# Side-chain changes in a minibinder for a PilZ domain

The target is a PilZ domain-containing protein from *Novosphingobium*.

Target sequence: MLVKRAAGHEGNSWGAAPRGPVITATYRRGVLRAKVSVSELTCRSARIDSMDAVKPGMLVWITLPGLEARPATVDWTSGFTAGLSFEAPLHPAILDAILDGRIGSVH

Starting binder sequence: SDRERRRRILERRLRQVEANQQLMEERFEEFLRRNPDTEEDRERRERLRSLYESFSEQYEEEKEAIEEEIEELDRQ

Computed backbone of the complex, before any changes:
């Protein structure tokens, strides 16, 4: 007997709760401006939850708390989640301040 | 004229917002059809519905803002 089951299912990859701190940011693509949840934030990348239909390679703009809007490229999408990479990485001290709530956040 | 050019720009933006919203609605409806409502998925489904409602409201606000700008242009 041969087992051919793929790991995971389509339904199980959608809507997963973000891991770690979640930050609200402003997202812009063309004419759309929207608040999005940002998670898994690093100096070079982020995960967003968004209803905007994007594809890998698209350019978007993210305004993290306390910062100016910055360009990011869509690296991947899965359901209503997208992975972004920053063309200009965040400084590590700025990243730490955002994640600690020391910039643009009130508890 | 500058007014006519500005009006065409605004109308194109409005059509783009409308198209994006329609695509979002179609994607969300298809997703719901493919992922039946089960107790196991309740929290995930609620998060997605909240996300959808937030974006829908933001699309409506953007359309309203563009329409107001067109009306202001027409009053000049």
């Amino acid at each position: 007997m041969l087992v051919k089951r793929a790991a995971g299912h389509e339904g199980n990859s959608w809507g997963a709760a973000p891991r770690g701190p979640v930050i609200t940011a402003t997202y812009r693509r063309g004419v759309l401006r929207a608040k999005v949840s940002v998670s898994e934030l690093t100096c070079r990348s982020a995960r967003i939850d968004s209803m905007d239909a994007v594809k890998p390679g698209m350019l978007v703009w993210i305004t993290l708390p306390g910062l100016e809007a910055r360009p990011a490229t869509v690296d991947w999408t899965s359901g209503f989640t997208a992975g972004l990479s920053f063309e200009a990485p965040l400084h590590p001290a700025i990243l730490d301040a955002i994640l600690d709530g020391r910039i643009g956040s009130v508890h | 004229s500058d007014r006519e050019r500005r009006r065409r720009i605004l109308e194109r933006r409005l059509r783009q917002v409308e198209a994006n919203q329609q695509l979002m609605e179609e994607r969300f409806e298809e997703f719901l059809r493919r992922n039946p409502d089960t107790e196991e998925d309740r929290e995930r489904r609620e998060r997605l519905r909240s996300l959808y409602e937030s974006f829908s409201e933001q699309y409506e606000e953007e359309k309203e803002a563009i329409e107001e700008e067109i009306e202001e242009l027409d009053r000049q």

All structures and outcomes described here are computed predictions, untested by experiment.

## 1. Y52F

For the binder carrying Y52F, predicted association with the target is on par with that of the starting design, which remains the incumbent. Either ring at this second-helix position rests against the target's Met51, suggesting that the tyrosine hydroxyl contributes little.

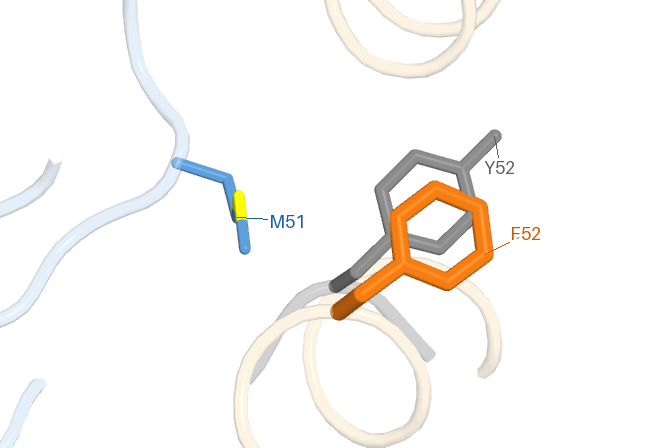
Y52F beside target Met51, with the old side chain in gray, the new one in orange and target residues in blue. Dashes in these pictures mark polar contacts in a single prediction; some don't hold up in repeat predictions, and the text doesn't count them.

## 2. R47L

Next to the incumbent, the R47L variant is predicted to bind better, and it takes over. In the second helix, arginine's backbone hydrogen bond to target Gly15 and contact with Ala17 give way to leucine packing against target Asp49. The binder's Arg44 also gains a salt bridge to Asp49 and a hydrogen bond to target Thr81. This rearrangement may matter more than the leucine's own contact.

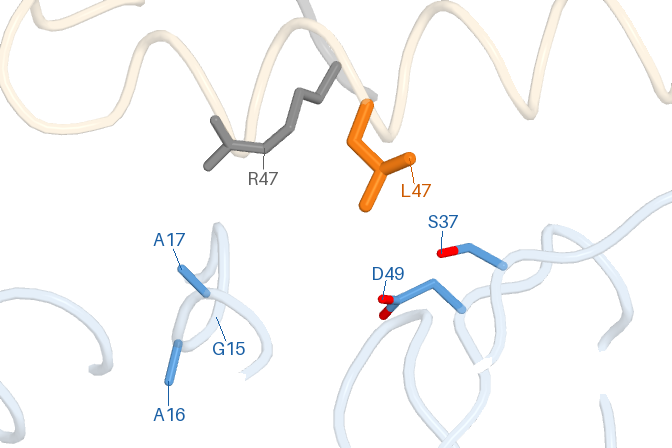
R47L with target Gly15, Ala17, Ser37 and Asp49.

## 3. F28L and R44A

Modelled binding by the F28L/R44A variant trails that of the incumbent. In the first helix, Leu28 only grazes target Met51 and Phe80, against which phenylalanine packed. In the second, Ala44 still touches target Trp14 but cannot bond to Asp49 or Thr81. Either loss could be responsible.

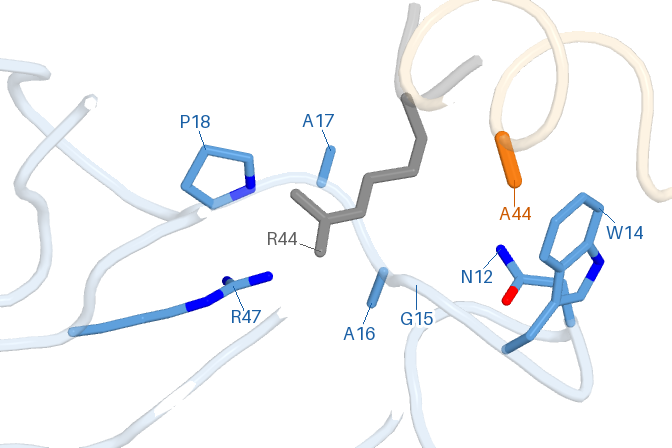
R44A with target Trp14, Gly15 and Arg47.

## 4. Y52F and F55T

With Y52F and F55T, association is predicted to be disfavored relative to the incumbent. The binder's Phe55, in the second helix, spans target Leu32, Ala34, Val36, Ser50, Met51 and Asp52, whereas the small threonine reaches only Ala34 and Met51. Since Y52F alone was neutral earlier, the loss of Phe55 is the likelier cause.

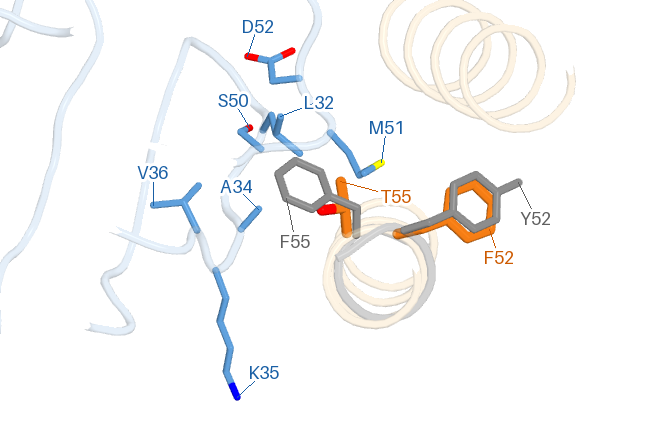
F55T and Y52F with target Leu32, Ala34, Val36 and Met51.

## 5. S50G

The S50G variant is expected to bind about as well as the incumbent and is not retained. Neither residue makes lasting contact with the target, and glycine's usual cost to a helix is not evident here.

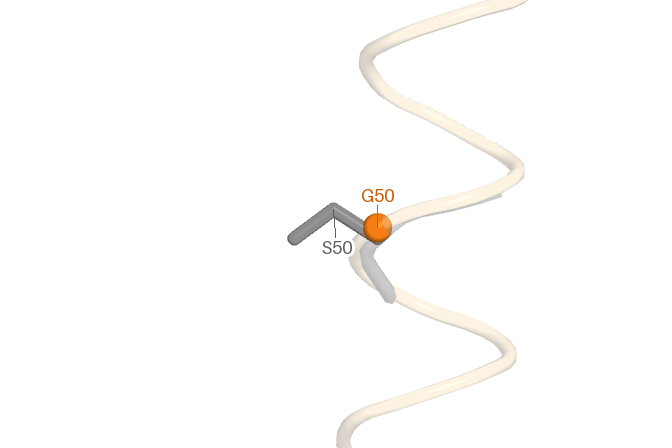
S50G, with no target residue near enough to be drawn.

## 6. D37K and L48F

Predicted binding by the D37K/L48F variant falls short of the incumbent's. The binder's loop position 37 stays clear of the target with either charge. Phe48, in the second helix, keeps leucine's contacts with target Met51 and Phe80 and adds Asp49. The contacts do not explain the decline.

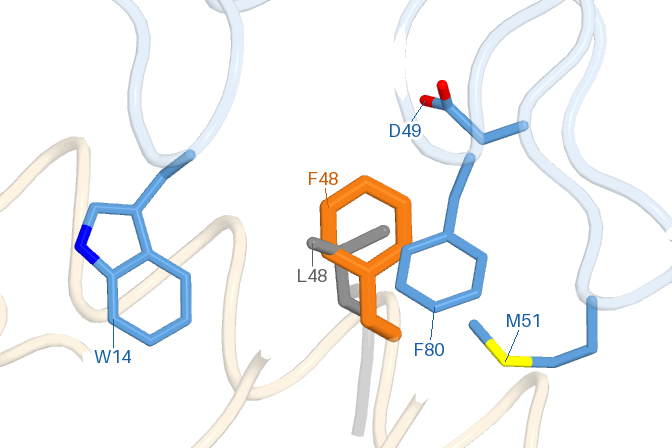
L48F with target Trp14, Asp49, Met51 and Phe80.

## 7. S54N and E62L

For the binder carrying S54N and E62L, predicted association is favored over the incumbent's, and both second-helix changes are carried forward. Serine hardly reached target Lys35, but Asn54 lies against it and hydrogen-bonds to its backbone. Leu62 replaces an unengaged glutamate and makes a hydrophobic contact with target Val31. Either addition, or both, could account for the gain.

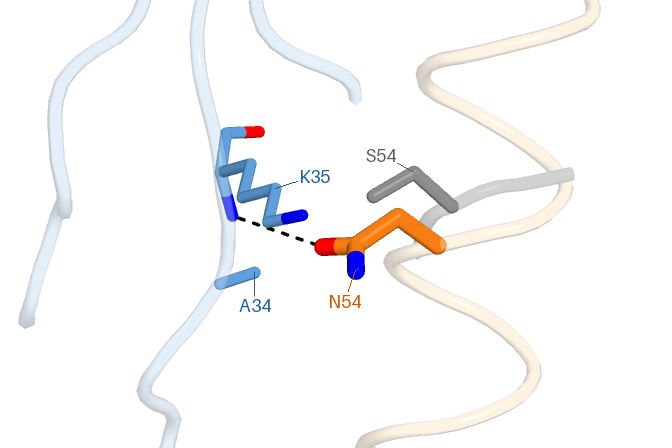
S54N with target Ala34 and Lys35.

## 8. D41K, L47T and F55H

Next to the incumbent, the D41K/L47T/F55H variant is predicted to bind worse. In the binder's loop, Lys41 gives up aspartate's hydrogen bond and packing with target Trp14. Thr47 loses target Asp49 and scarcely meets Ser37. His55, smaller and more polar than phenylalanine, no longer covers target Val36 or Ser50. The cost cannot be assigned to any one change.

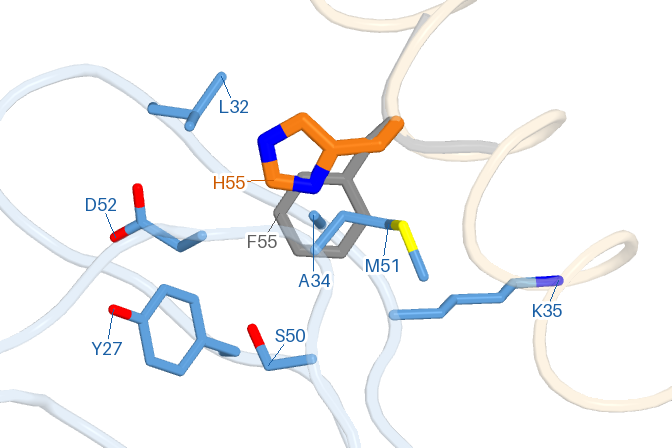
F55H with target Leu32, Ala34, Ser50, Met51 and Asp52.

## 9. F31V, N35V and Y52R

Modelled binding by the F31V/N35V/Y52R variant lags far behind the incumbent's, and no reliable binding arrangement emerges. In the incumbent, first-helix Phe31 meets target Trp14 and Phe80, loop residue Asn35 meets Trp14, and Tyr52 meets Met51. Removing both rings and putting a charge beside the methionine plausibly undermines this hydrophobic region.

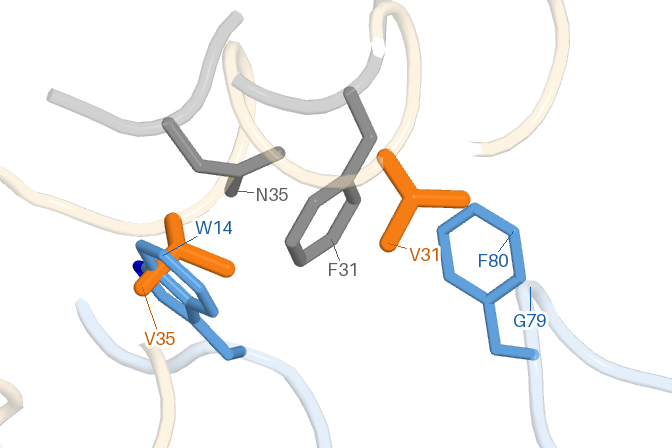
F31V and N35V, laid onto the incumbent's pose, with target Trp14, Gly79 and Phe80.

## 10. R13L, F31Y and Q58E

With R13L, F31Y and Q58E, predicted association is favored over the incumbent's, and all three changes are kept. Leu13, in the first helix, reaches target Val31, which arginine did not steadily touch. Tyr31 preserves the aromatic packing with target Trp14 and Phe80. Glu58, in the second helix, lies against target Arg33 and Ala34 as glutamine did; its charge may suit the arginine, although no salt bridge is seen. The individual contributions remain unresolved.

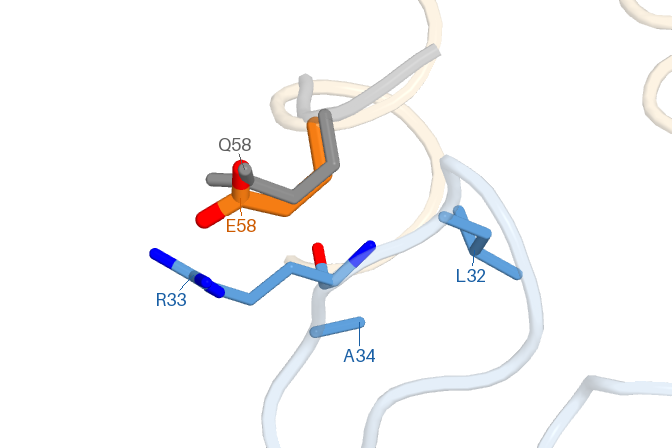
Q58E with target Leu32, Arg33 and Ala34.

## 11. M24L, N35F and R44E

The M24L/N35F/R44E variant is expected to bind far worse than the incumbent, and its placement on the target is uncertain. Previously, first-helix Met24 touched target Met51, and Asn35 touched Trp14. Glu44 would replace the salt bridge to target Asp49 with repulsion, a plausible but unisolated cause.

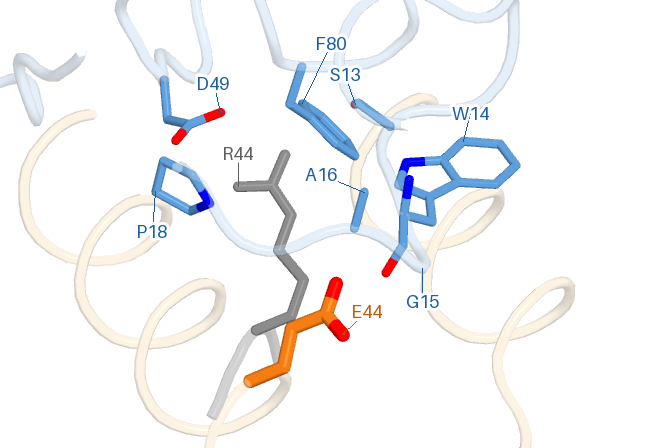
R44E, laid onto the incumbent's pose, with target Trp14, Asp49 and Phe80.

## 12. F28V, L51M and L62P

Predicted binding by the F28V/L51M/L62P variant trails the incumbent's by a wide margin. Val28 still touches target Met51. The binder's new Met51, in the second helix, trades target Val36 for Trp14 and Ser50, while Pro62 nearly loses Val31. The binder's Arg44 also loses its bonds to Asp49 and Thr81. Proline may distort the helix, but its effect is not separable from the others.

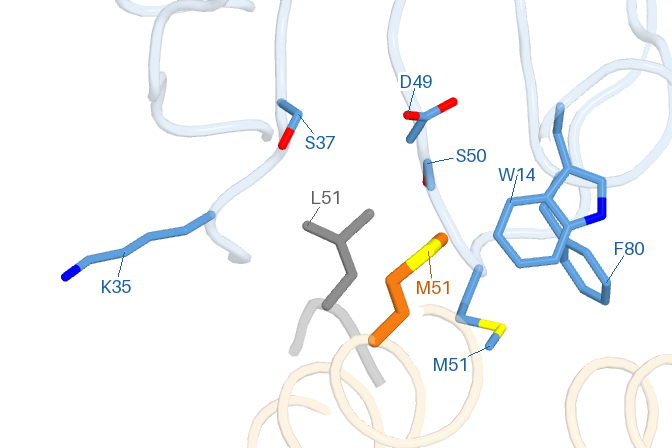
L51M with target Trp14, Asp49, Ser50 and Met51.

## 13. Y52L and F55L

For the binder carrying Y52L and F55L, predicted association is strongly disfavored relative to the incumbent. Leu52 maintains contact with target Met51, but Leu55 loses Ala34, Val36 and Ser50. Elsewhere, the binder's Leu13, Leu51 and Glu58 also lose contacts. Hydrophobicity alone seems insufficient to replace these rings.

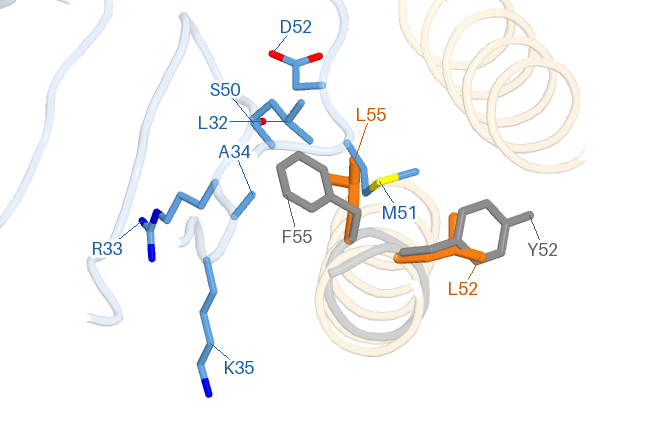
F55L and Y52L with target Leu32, Ala34, Ser50, Met51 and Asp52.

## 14. V17F, L48V and F55L

Next to the incumbent, the V17F/L48V/F55L variant is predicted to bind much worse. Phe17, in the first helix, firms up a marginal contact with target Val31, but the shorter Val48 loses Phe80 and only brushes Met51. Leu55 sheds the same contacts as in the preceding design, again suggesting that this site needs phenylalanine's breadth.

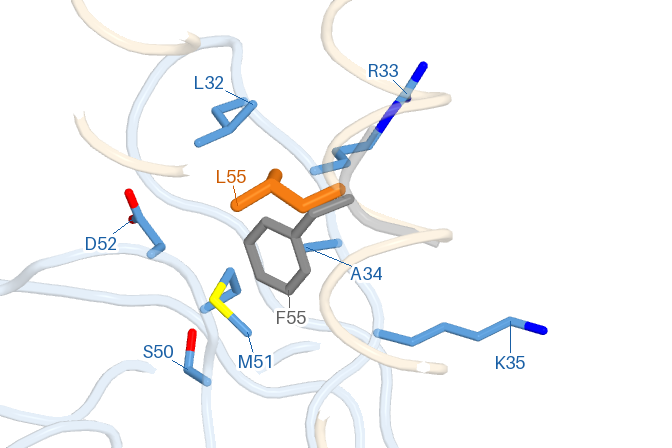
F55L with target Leu32, Ala34, Ser50, Met51 and Asp52.

## 15. Y52T, N54L and E58D

Modelled binding by the Y52T/N54L/E58D variant falls well below the incumbent's, with no dependable arrangement of the complex. Thr52 removes a ring from beside target Met51, Leu54 cannot make asparagine's hydrogen bond to Lys35, and Asp58 has less reach toward Arg33 and Ala34. Which matters most is unclear.

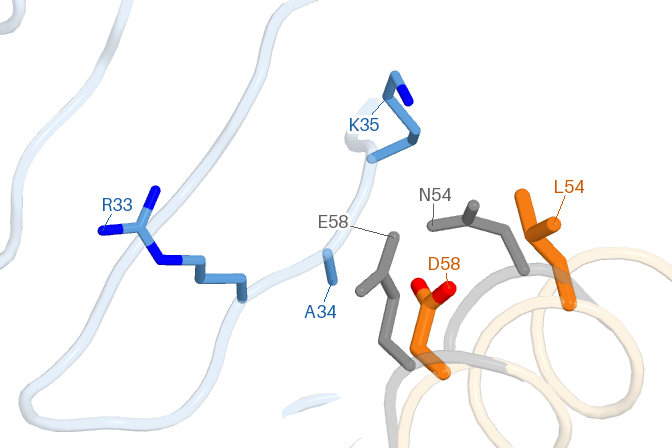
E58D and N54L with target Arg33, Ala34 and Lys35.

## 16. R27K and R44I

With R27K and R44I, association is predicted to be disfavored relative to the incumbent. Arg27, in the first helix, hydrogen-bonds to the backbone of target Met51 and Gly79 and lies against Ala53 and Phe80. Lysine, lacking the branched guanidinium group, retains only Gly79 and Phe80. Ile44 exchanges the bonds to target Asp49 and Thr81 for packing against Ala16 and Ala17, which apparently does not offset the combined losses.

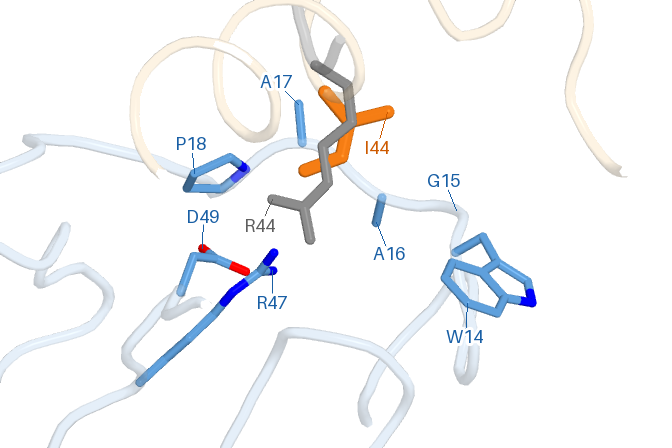
R44I with target Ala16, Ala17, Arg47 and Asp49.

## 17. R44Y and F55N

The R44Y/F55N variant is expected to bind worse than the incumbent. Tyr44 lies along the target loop from Gly15 to Pro18 and hydrogen-bonds to Asp49, but loses the salt bridge and the bond to Thr81. Asn55 touches only target Met51. Any merit in the tyrosine could be masked by the loss of Phe55.

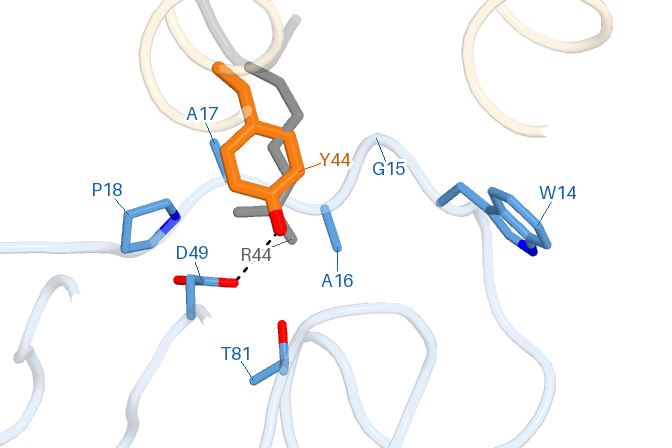
R44Y with target Gly15 to Pro18, Asp49 and Thr81.

## 18. L23Y and R44N

Predicted binding by the L23Y/R44N variant trails that of the incumbent. Tyr23, in the first helix, settles against target Ala53, which leucine only skimmed. The short, neutral Asn44 makes just a glancing contact with target Trp14. Losing the bonds to Asp49 and Thr81 is the more apparent cost.

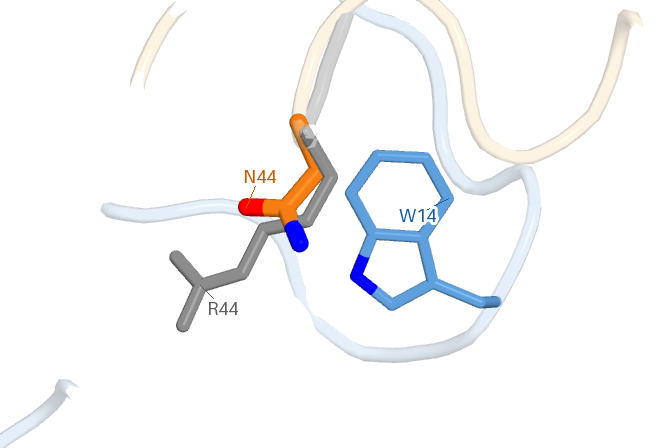
R44N with target Trp14, the old binder laid onto the new pose.

## 19. R27V and Y31I

For the binder carrying R27V and Y31I, predicted association is far less favorable than for the incumbent. Val27 still touches target Phe80 but cannot make arginine's backbone hydrogen bonds. Ile31 keeps contact with target Trp14 and Phe80, though without a ring. The binder's Arg44 also loses Asp49 and Thr81, so the disturbance appears to spread to the second helix.

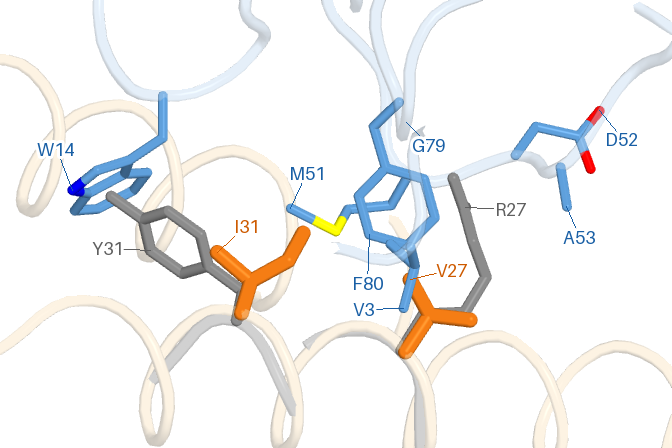
R27V and Y31I with target Trp14, Met51, Gly79 and Phe80.

## The resulting design and the target's preferences

Design 10 is the best overall, combining R13L, F31Y, R47L, S54N, Q58E and E62L. It is predicted to bind far better than the starting design, with a confidently modelled interface.

Final binder sequence: SDRERRRRILERLLRQVEANQQLMEERFEEYLRRNPDTEEDRERRELLRSLYENFSEEYEELKEAIEEEIEELDRQ

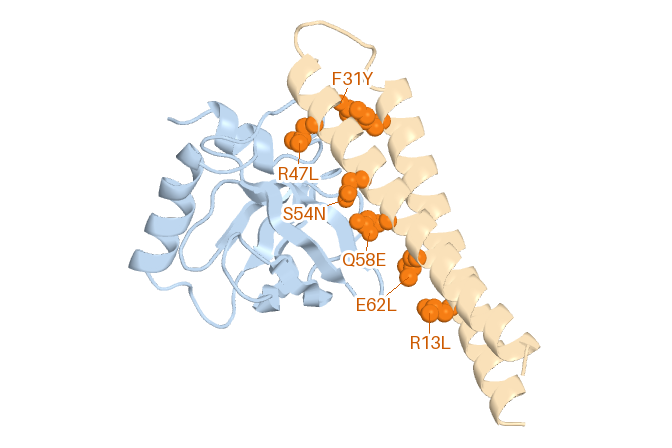
The whole final complex, with the target in pale blue, the binder in pale orange and side chains that differ from the start as orange spheres.

The predictions favor hydrophobic cover around target Met51, supplied by the binder's Met24, Phe28, Leu48, Leu51 and tyrosine or phenylalanine at 52. Phe55 extends that cover to target Leu32, Ala34 and Val36. An aromatic ring at binder position 31 suits target Trp14 and Phe80, and leucines at 13 and 62 suit Val31.

The favored polar anchors are the binder's Arg27, bonded to the backbone of target Met51 and Gly79; Arg44, paired with Asp49 and Thr81 despite the nearby target Arg47; and Asn54, bonded to the backbone of Lys35. Leucine is preferred to arginine at binder position 47, and glutamate at 58 fits beside target Arg33.

The predictions argue against smaller or more polar replacements for Phe55, loss of either anchoring arginine, and proline in the second helix, although each was tried only alongside other changes.